# Side-chain replacements in a minibinder against a Thermofilum SWIM-type domain-containing protein

Target sequence: MRRRDPSRQEVRETLRQAEKLVKDSLETAKTDSLSEAIRQLYQVFPKEQWLERAVTRYLLATVEEQSRHTWLVKGVPELGDKKAYYLVTQVGDKYECSCYNAPFGWTRRKNICTHIAAVMLYKRRRYIDEYISDENNDY

Starting design, 80 residues: MLKILKHKKIKVGKKKFDFYVVYDEDEERELVIVINSKGDVSVYPLEKDDDEDAKQTILSYLFVVLDPKEFSKVSKQVLQ

Predicted starting complex, target first:
């Protein structure tokens, strides 16, 4: 899909959409996969503004899969990003993001940043597609 | 120099996890250590020295490694 930077107006509009989506997901028992993922992320990190930022990154289509274990997440200055892109990688059970600025890169300060959360939302949608596909192709 | 503060075992289906909250006396900080059923070890330093940061760390790990149905079954156990 398109990889051009979103405008300031587009980001603001998407933030409003994310705010409504988060509120609706938390206040109702919607059964779609995105609403469920939002509710589960809220259990992990019960801060609406953090969650709104993660959902905003997802809705802006900032996540691009590079390989099965590597994603690029486009930076959004209006969300506090200083870099144009962030690299999210998976090694075993552990996710890392290049927003982590430890000198050696082997120690994390946080388990999930909103860049990683956006990757997780992206994967949850794909996981449902893979599950359905696996069921149909079960040997 | 690691002092075990808490230990929690979580099972879902065939997946088993051991979570340890430990105090690292040398670095003067708490860590969450996760051992999965394959024996893989993951270490997560805590930014805050409190129970909430440990619970969030454990939940974030489980969110990453479990599917939605599996996560639903165990998330309340962590919040207790």
């Amino acid at each position: 899909m398109r990889r051009r930077d979103p405008s300031r107006q587009e980001v603001r509009e998407t933030l409003r959409q994310a705010e409504k989506l988060v509120k609706d997901s938390l206040e109702t028992a919607k059964t779609d996969s995105l609403s469920e993922a939002i509710r589960q992320l809220y259990q992990v990190f019960p801060k609406e503004q953090w969650l709104e930022r993660a959902v905003t990154r997802y809705l802006l289509a900032t996540v691009e899969e590079q390989s099965r274990h590597t994603w690029l997440v486009k930076g959004v200055p209006e969300l506090g990003d200083k870099k144009a892109y962030y690299l999210v990688t998976q090694v075993g059970d552990k996710y890392e993001c290049s927003c982590y600025n430890a000198p050696f890169g082997w120690t994390r300060r946080k388990n999930i940043c909103t860049h990683i959360a956006a990757v997780m939302l992206y994967k949850r949608r794909r996981y449902i597609d893979e599950y359905i596909s696996d069921e149909n192709n079960d040997y | 120099m690691l002092k075990i503060l808490k230990h929690k075992k979580i099972k879902v289906g065939k997946k088993k996890f051991d979570f340890y909250v430990v105090y690292d006396e040398d670095e003067e900080r708490e860590l969450v250590i996760v051992i999965n059923s394959k024996g893989d070890v993951s270490v997560y330093p805590l930014e805050k020295d409190d129970d909430e940061d440990a619970k969030q760390t454990i939940l974030s790990y489980l969110f990453v490694v479990l599917d939605p149905k599996e996560f639903s079954k165990v998330s309340k156990q962590v919040l207790q």

The site on this SWIM-type domain-containing protein combined a helical face (Gln40, Leu41, Val44, Met120, Arg124), strand residues Lys94 and Tyr95, and loops carrying Asp93 and Arg109 to Ile112. The binder met it with two helices, the edge of a sheet and adjoining loops. All structures were modeled, and every effect on binding is a prediction drawn from them, not a measurement.

Replaced residues always belong to the binder. Each mutant was made from, and compared with, the running best, initially the starting design.

## Tyr44Arg

Tyr44Arg was expected to give a far weaker binder. In the binder's fourth strand, Tyr44 had rested against target Lys94 and Asn111, whereas the mutant could not be placed reliably. Trading a broad ring for a flexible, charged chain may have removed support that this design needed.

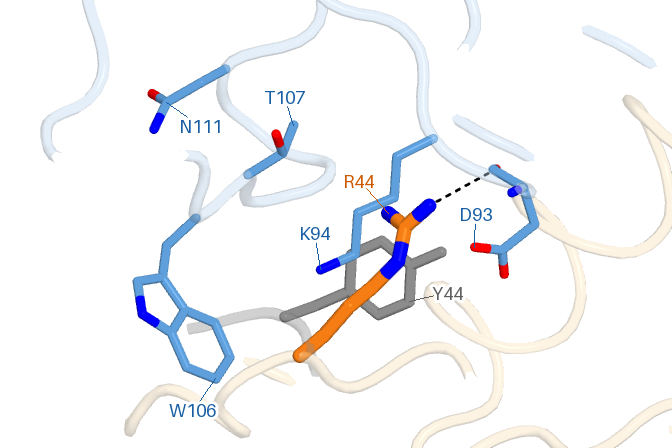
Tyr44Arg near target Asp93, Lys94 and Asn111, with the old side chain gray, the new one orange and target residues blue. Throughout, dashed lines are the polar contacts of just the one model drawn; only those that persist from model to model count as bonds in the text.

## Phe71Asn

Predicted affinity fell steeply with Phe71Asn. From the binder's second helix, Phe71 had lain against target Gln40 and Val44. The mutant yielded no dependable binding arrangement, plausibly because a short polar amide could not cover the surface that the ring had buried.

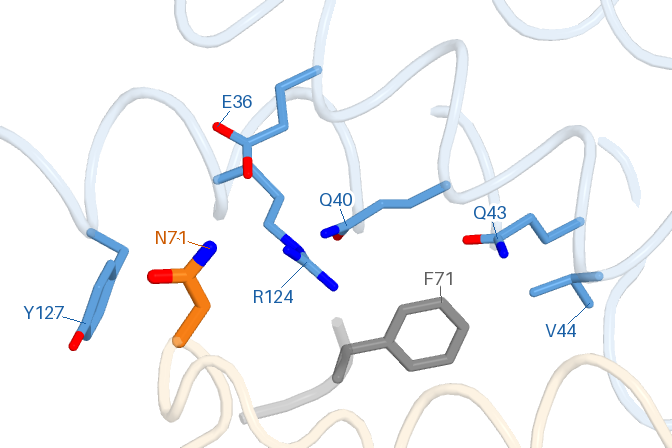
Phe71Asn, laid onto the earlier design's pose, near target Gln40, Gln43 and Val44.

## Phe63Gly, Pro68Val and Leu79Trp

Together, Phe63Gly, Pro68Val and Leu79Trp ranked far worse, and the mutant's position on the target was uncertain. Phe63, in the first helix, had nestled among target Gln40, Leu41, Val44, Met120 and Arg124. In the second helix, Pro68 had contacted target Arg124 and Tyr127, while Leu79 only grazed target Gln43. Removing the Phe63 ring was the likeliest cause, although it was not tested alone.

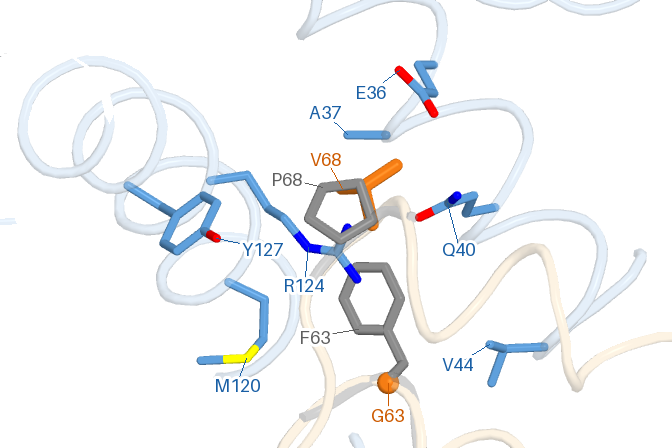
Phe63Gly and Pro68Val, laid onto the earlier design's pose, near target Gln40, Val44, Met120, Arg124 and Tyr127.

## Phe71Gln

The predicted effect of Phe71Gln was strongly negative, with no trustworthy model of the complex. Glutamine reaches farther than asparagine, yet it too failed to substitute for the ring against target Gln40 and Val44. This suggested a need for nonpolar bulk as well as length.

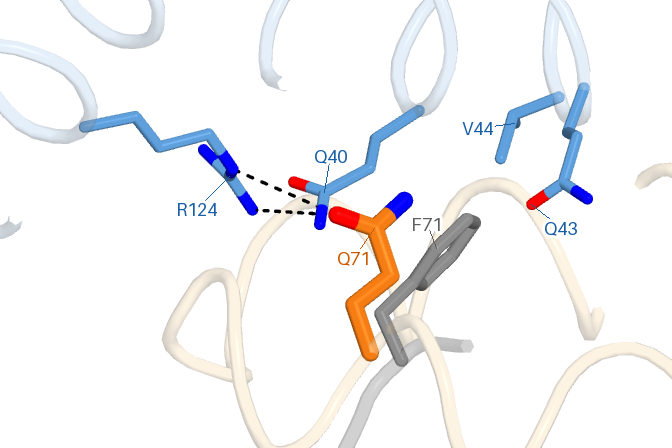
Phe71Gln near target Gln40, Gln43, Val44 and Arg124.

## Ser60Ala and Val74Ala

Ser60Ala with Val74Ala was expected to be a stronger binder. In the first helix, Ala60 kept the serine's contact with target Ile112, while position 74 in the second helix made no persistent target contact before or after. Binder Thr57 gained a backbone hydrogen bond to target Asn111, and binder Asp67 and Pro68 lost their interactions with target Tyr127.

Alanine favors helices and suits a hydrophobic neighbor better than serine does, which may have helped, but the two replacements were not separated. Both were carried into the new running best.

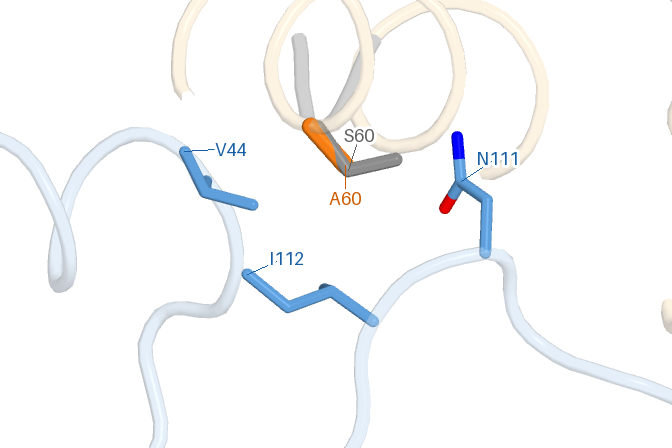
Ser60Ala near target Val44, Asn111 and Ile112.

## Ser75Trp

Ser75Trp was expected to hurt greatly. In the running best, this second-helix serine only brushed target Gln43, so there was little contact to lose. The mutant nevertheless lacked a reliable placement, perhaps because the large indole did not fit at the interface rim.

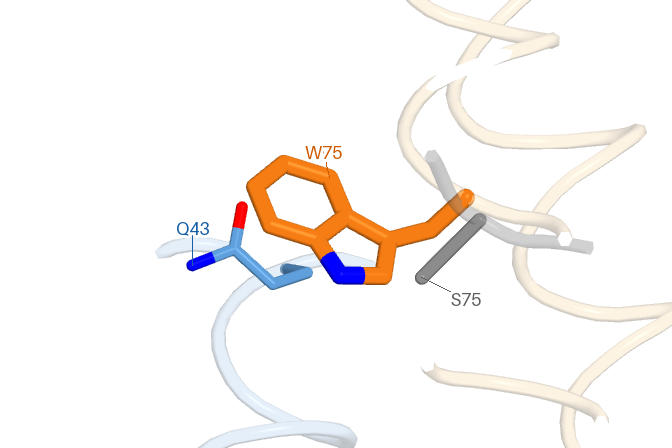
Ser75Trp beside target Gln43.

## Asn36Leu, Tyr44Phe and Glu47Ile

Predicted affinity fell with Asn36Leu, Tyr44Phe and Glu47Ile. In the third strand, Leu36 could not reproduce the asparagine's hydrogen bond to target Asp93. Phe44 still met target Lys94 but no longer Asn111. In a binder loop, Ile47 lay against target Arg108 and Arg109, giving up the glutamate's salt bridge to target Lys110.

Binder Thr57 and Phe63 also lost backbone hydrogen bonds, to target Asn111 and Arg124 respectively, and Ala60 parted from target Ile112. Removing polar groups probably suited this charged region poorly, though no single replacement could be blamed.

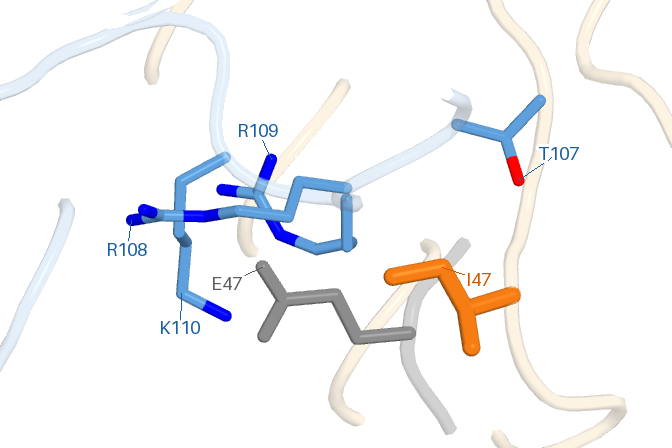
Glu47Ile near target Arg108, Arg109 and Lys110.

## Ala60Thr, Phe63Trp and Ser75Gln

The mutant carrying Ala60Thr, Phe63Trp and Ser75Gln ranked far worse and could not be positioned with confidence. Threonine brought a hydroxyl to the position facing target Ile112, and glutamine lengthened the residue near target Gln43. Tryptophan may have overfilled the space between target Leu41, Val44 and Met120, but the contributions could not be distinguished.

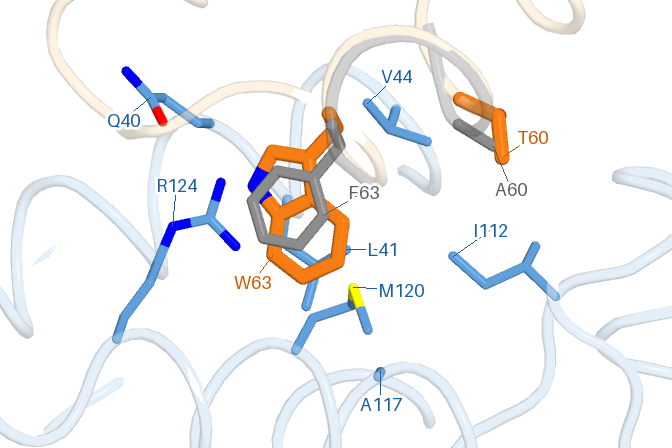
Phe63Trp and Ala60Thr near target Leu41, Val44, Ile112, Met120 and Arg124.

## Tyr44Arg with Ala60 and Ala74 present

On this background, Tyr44Arg was expected to be a weaker binder. Arg44 kept the contact with target Lys94, lost that with Asn111, and formed a salt bridge and a hydrogen bond to the side chain and backbone of target Asp93, respectively. Binder Glu47 gained contacts with target Phe45 and Asn111 but lost its salt bridge to target Lys110.

The hydrogen bonds from binder Asn36 to target Asp93 and from binder Thr57 to target Asn111 also disappeared. The new charge pair apparently did not repay these losses.

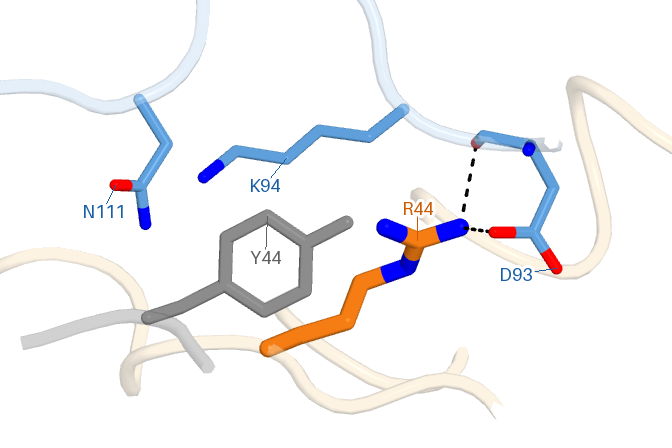
Tyr44Arg near target Asp93, Lys94 and Asn111.

## Thr57Val, Ala60Leu and Val64Thr

Predicted affinity rose with Thr57Val, Ala60Leu and Val64Thr, all in the first helix. Whereas Ala60 had touched only target Ile112, Leu60 also reached target Val44, Asn111 and Met120. Thr64 preserved the valine's contacts with target Tyr95 and Met120. Val57 lost the backbone hydrogen bond to target Asn111, but binder Pro45 gained one to that residue. The salt bridge between binder Glu47 and target Lys110 was lost.

Leucine's fuller coverage of a largely hydrophobic patch was a plausible source of the gain, although no mutant isolated it. All three replacements joined the running best.

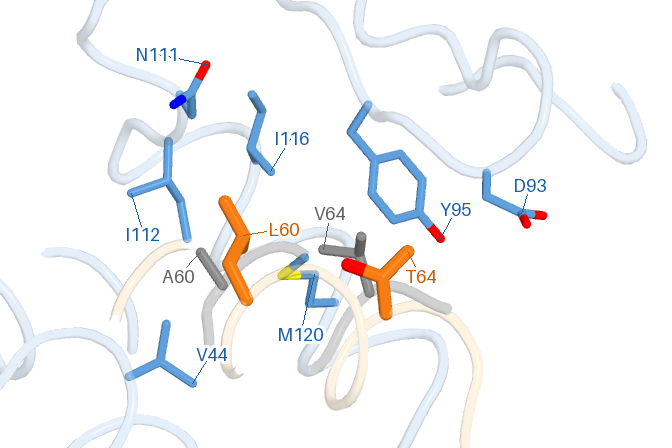
Ala60Leu and Val64Thr near target Val44, Tyr95, Asn111, Ile112 and Met120.

## Ser72Val

Ser72Val left predicted affinity essentially unchanged. The second-helix serine had skimmed target Gln40, and valine skimmed both Gln40 and Glu36. This peripheral position probably buried too little surface for the change to matter, and the serine was retained.

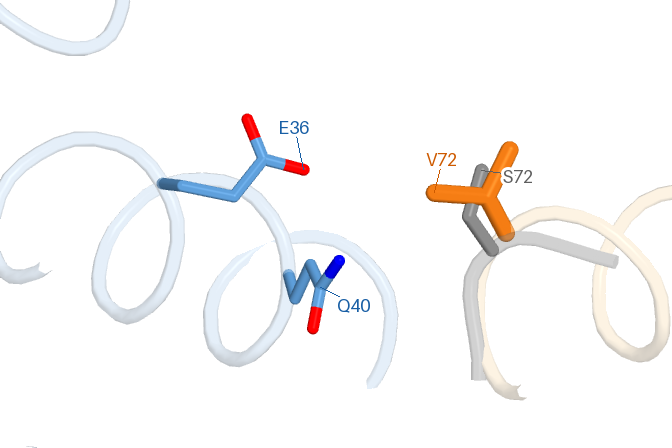
Ser72Val near target Glu36 and Gln40.

## Val43Leu, Val65Ala and Leu79His

The combination of Val43Leu, Val65Ala and Leu79His had a strongly negative predicted effect, leaving the complex poorly defined. In the fourth strand, binder Val43 had formed a backbone hydrogen bond to target Lys94. Val65 in the first helix had touched target Asp93, and Leu79 had been marginal to target Gln43. Leucine can make the same backbone bond, so these contacts did not readily explain so large a loss.

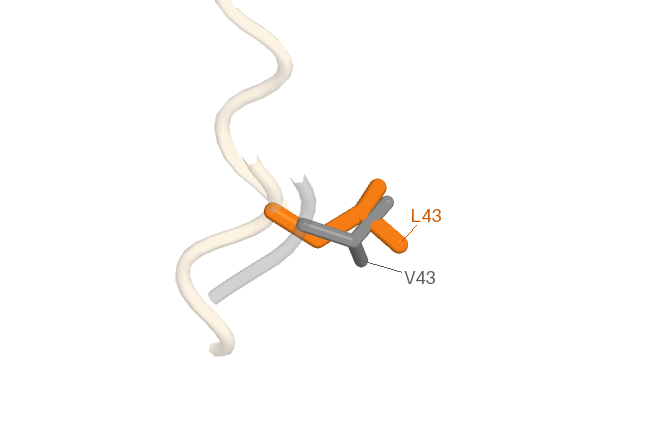
Val43Leu, laid onto the earlier design's pose, with no target residue near enough to be drawn.

## Leu31Tyr, Phe63Tyr and Phe71Leu

Leu31Tyr, Phe63Tyr and Phe71Leu were expected to give a much weaker binder, and no convincing complex emerged. Leu31, in the third strand, had made no lasting target contact. Tyr63 may have forced a hydroxyl among nonpolar target residues such as Leu41 and Met120, while Leu71 removed the ring that had covered target Gln40. Either could have contributed, as could a change within the binder's own fold.

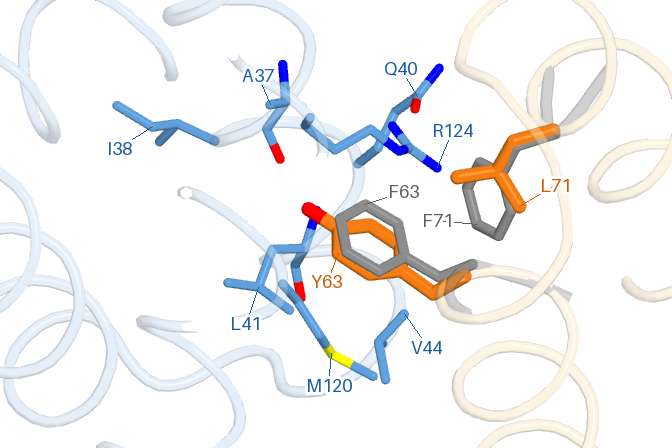
Phe63Tyr and Phe71Leu, laid onto the earlier design's pose, near target Gln40, Leu41, Val44 and Met120.

## Tyr61Trp, Phe63Ile and Pro68Phe

With Tyr61Trp, Phe63Ile and Pro68Phe, predicted affinity dropped sharply and the binding mode was unresolved. Trp61, in the first helix, lacked the hydroxyl of the tyrosine that had hydrogen-bonded to target Asp93. Ile63 replaced a flat ring with a branched chain. Phe68 added bulk where proline had fitted against target Arg124 and Tyr127 and formed a backbone hydrogen bond to target Gln40. Any of these might have disrupted the fit.

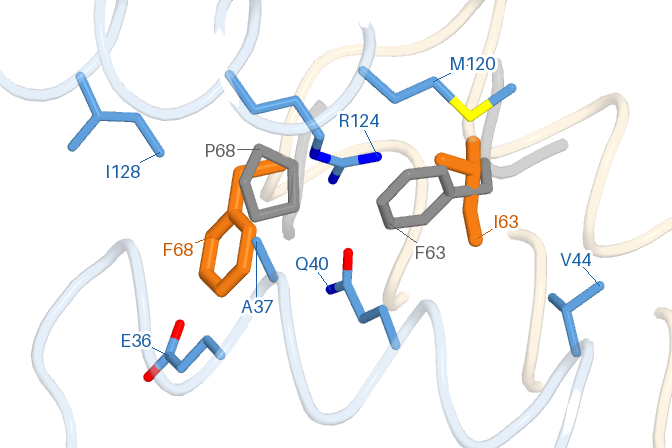
Phe63Ile and Pro68Phe near target Gln40, Val44, Met120 and Arg124.

## Gln56His, Tyr61Trp and Phe71Tyr

Gln56His, Tyr61Trp and Phe71Tyr together ranked far worse, without a reliable fit to the target. Gln56, in the first helix, had only lightly touched target Val44, Phe45 and Pro46. Trp61 again altered a partner of target Asp93, and Tyr71 added a hydroxyl to the ring beside target Gln40. Retaining aromatic side chains at both positions was not enough in this combination.

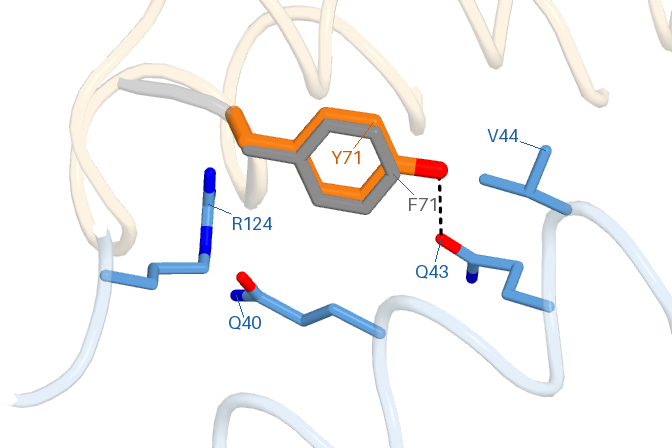
Phe71Tyr near target Gln40, Gln43, Val44 and Arg124.

## Tyr44Arg with Val57, Leu60, Thr64 and Ala74 present

Here Tyr44Arg was expected to help, and it became the running best. Arginine gave up the tyrosine's contacts with target Lys94 and Asn111 for a salt bridge to target Asp93 and a hydrogen bond to its backbone. The binder shifted, so that its Ser42 also hydrogen-bonded to target Asp93, and its loop residues Asp49 and Asp50 formed salt bridges with target Lys110. Binder Pro45 lost its backbone hydrogen bond to target Asn111, and Leu60 drew away from target Asn111 and Met120.

The same replacement had ranked worse on both earlier backgrounds, even when it reached target Asp93. The altered first helix may have permitted a placement in which several charge pairs could form together.

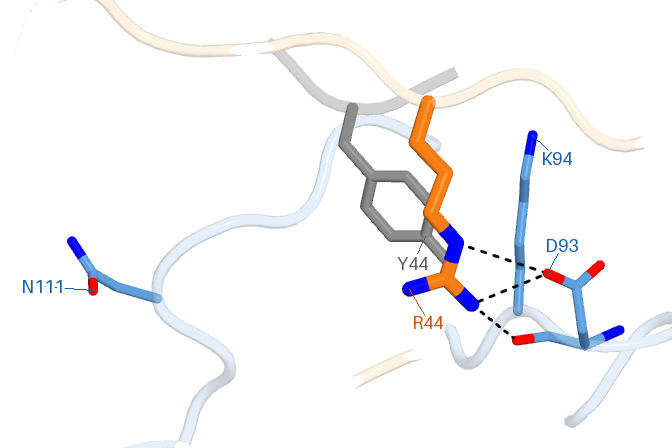
Tyr44Arg near target Asp93, Lys94 and Asn111.

## The best design

The best design overall carried Tyr44Arg, Thr57Val, Ser60Leu, Val64Thr and Val74Ala. It ranked far better than the starting design, and its interface was modeled with confidence.

Final sequence: MLKILKHKKIKVGKKKFDFYVVYDEDEERELVIVINSKGDVSVRPLEKDDDEDAKQVILLYLFTVLDPKEFSKASKQVLQ

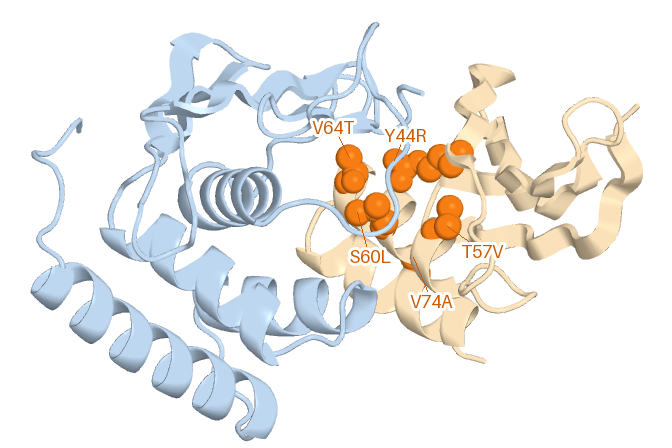
The whole final complex, with the target pale blue, the binder pale orange and side chains that differ from the start shown as orange spheres.

## What the predictions favored for this target

On the target's helical face, the predictions favored nonpolar binder side chains of closely matched size. Phe63 sat among target Gln40, Leu41, Val44, Met120 and Arg124, supported by Leu59 and Leu60 against target Val44 and by Pro68 and Phe71 against target Gln40. Every mutant that altered Phe63 ranked far worse, although each carried other replacements too. The evidence for keeping Phe71 was more direct, since either amide alone was strongly disfavored.

Around the target's loops, the favored design offered complementary polar groups: Ser42 and Arg44 for target Asp93, and Asp49 and Asp50 for target Lys110. Binder Tyr61 and Thr64 also lay against target Asp93, and binder Val43 held target Lys94 through a backbone hydrogen bond. Arg44 was favored only once Val57, Leu60 and Thr64 were present, so it should be judged together with its background.

The predictions argued against small polar residues at binder position 71, tryptophan at position 75, and making positions 36, 44 and 47 nonpolar together. Valine at the peripheral position 72 brought no predicted benefit.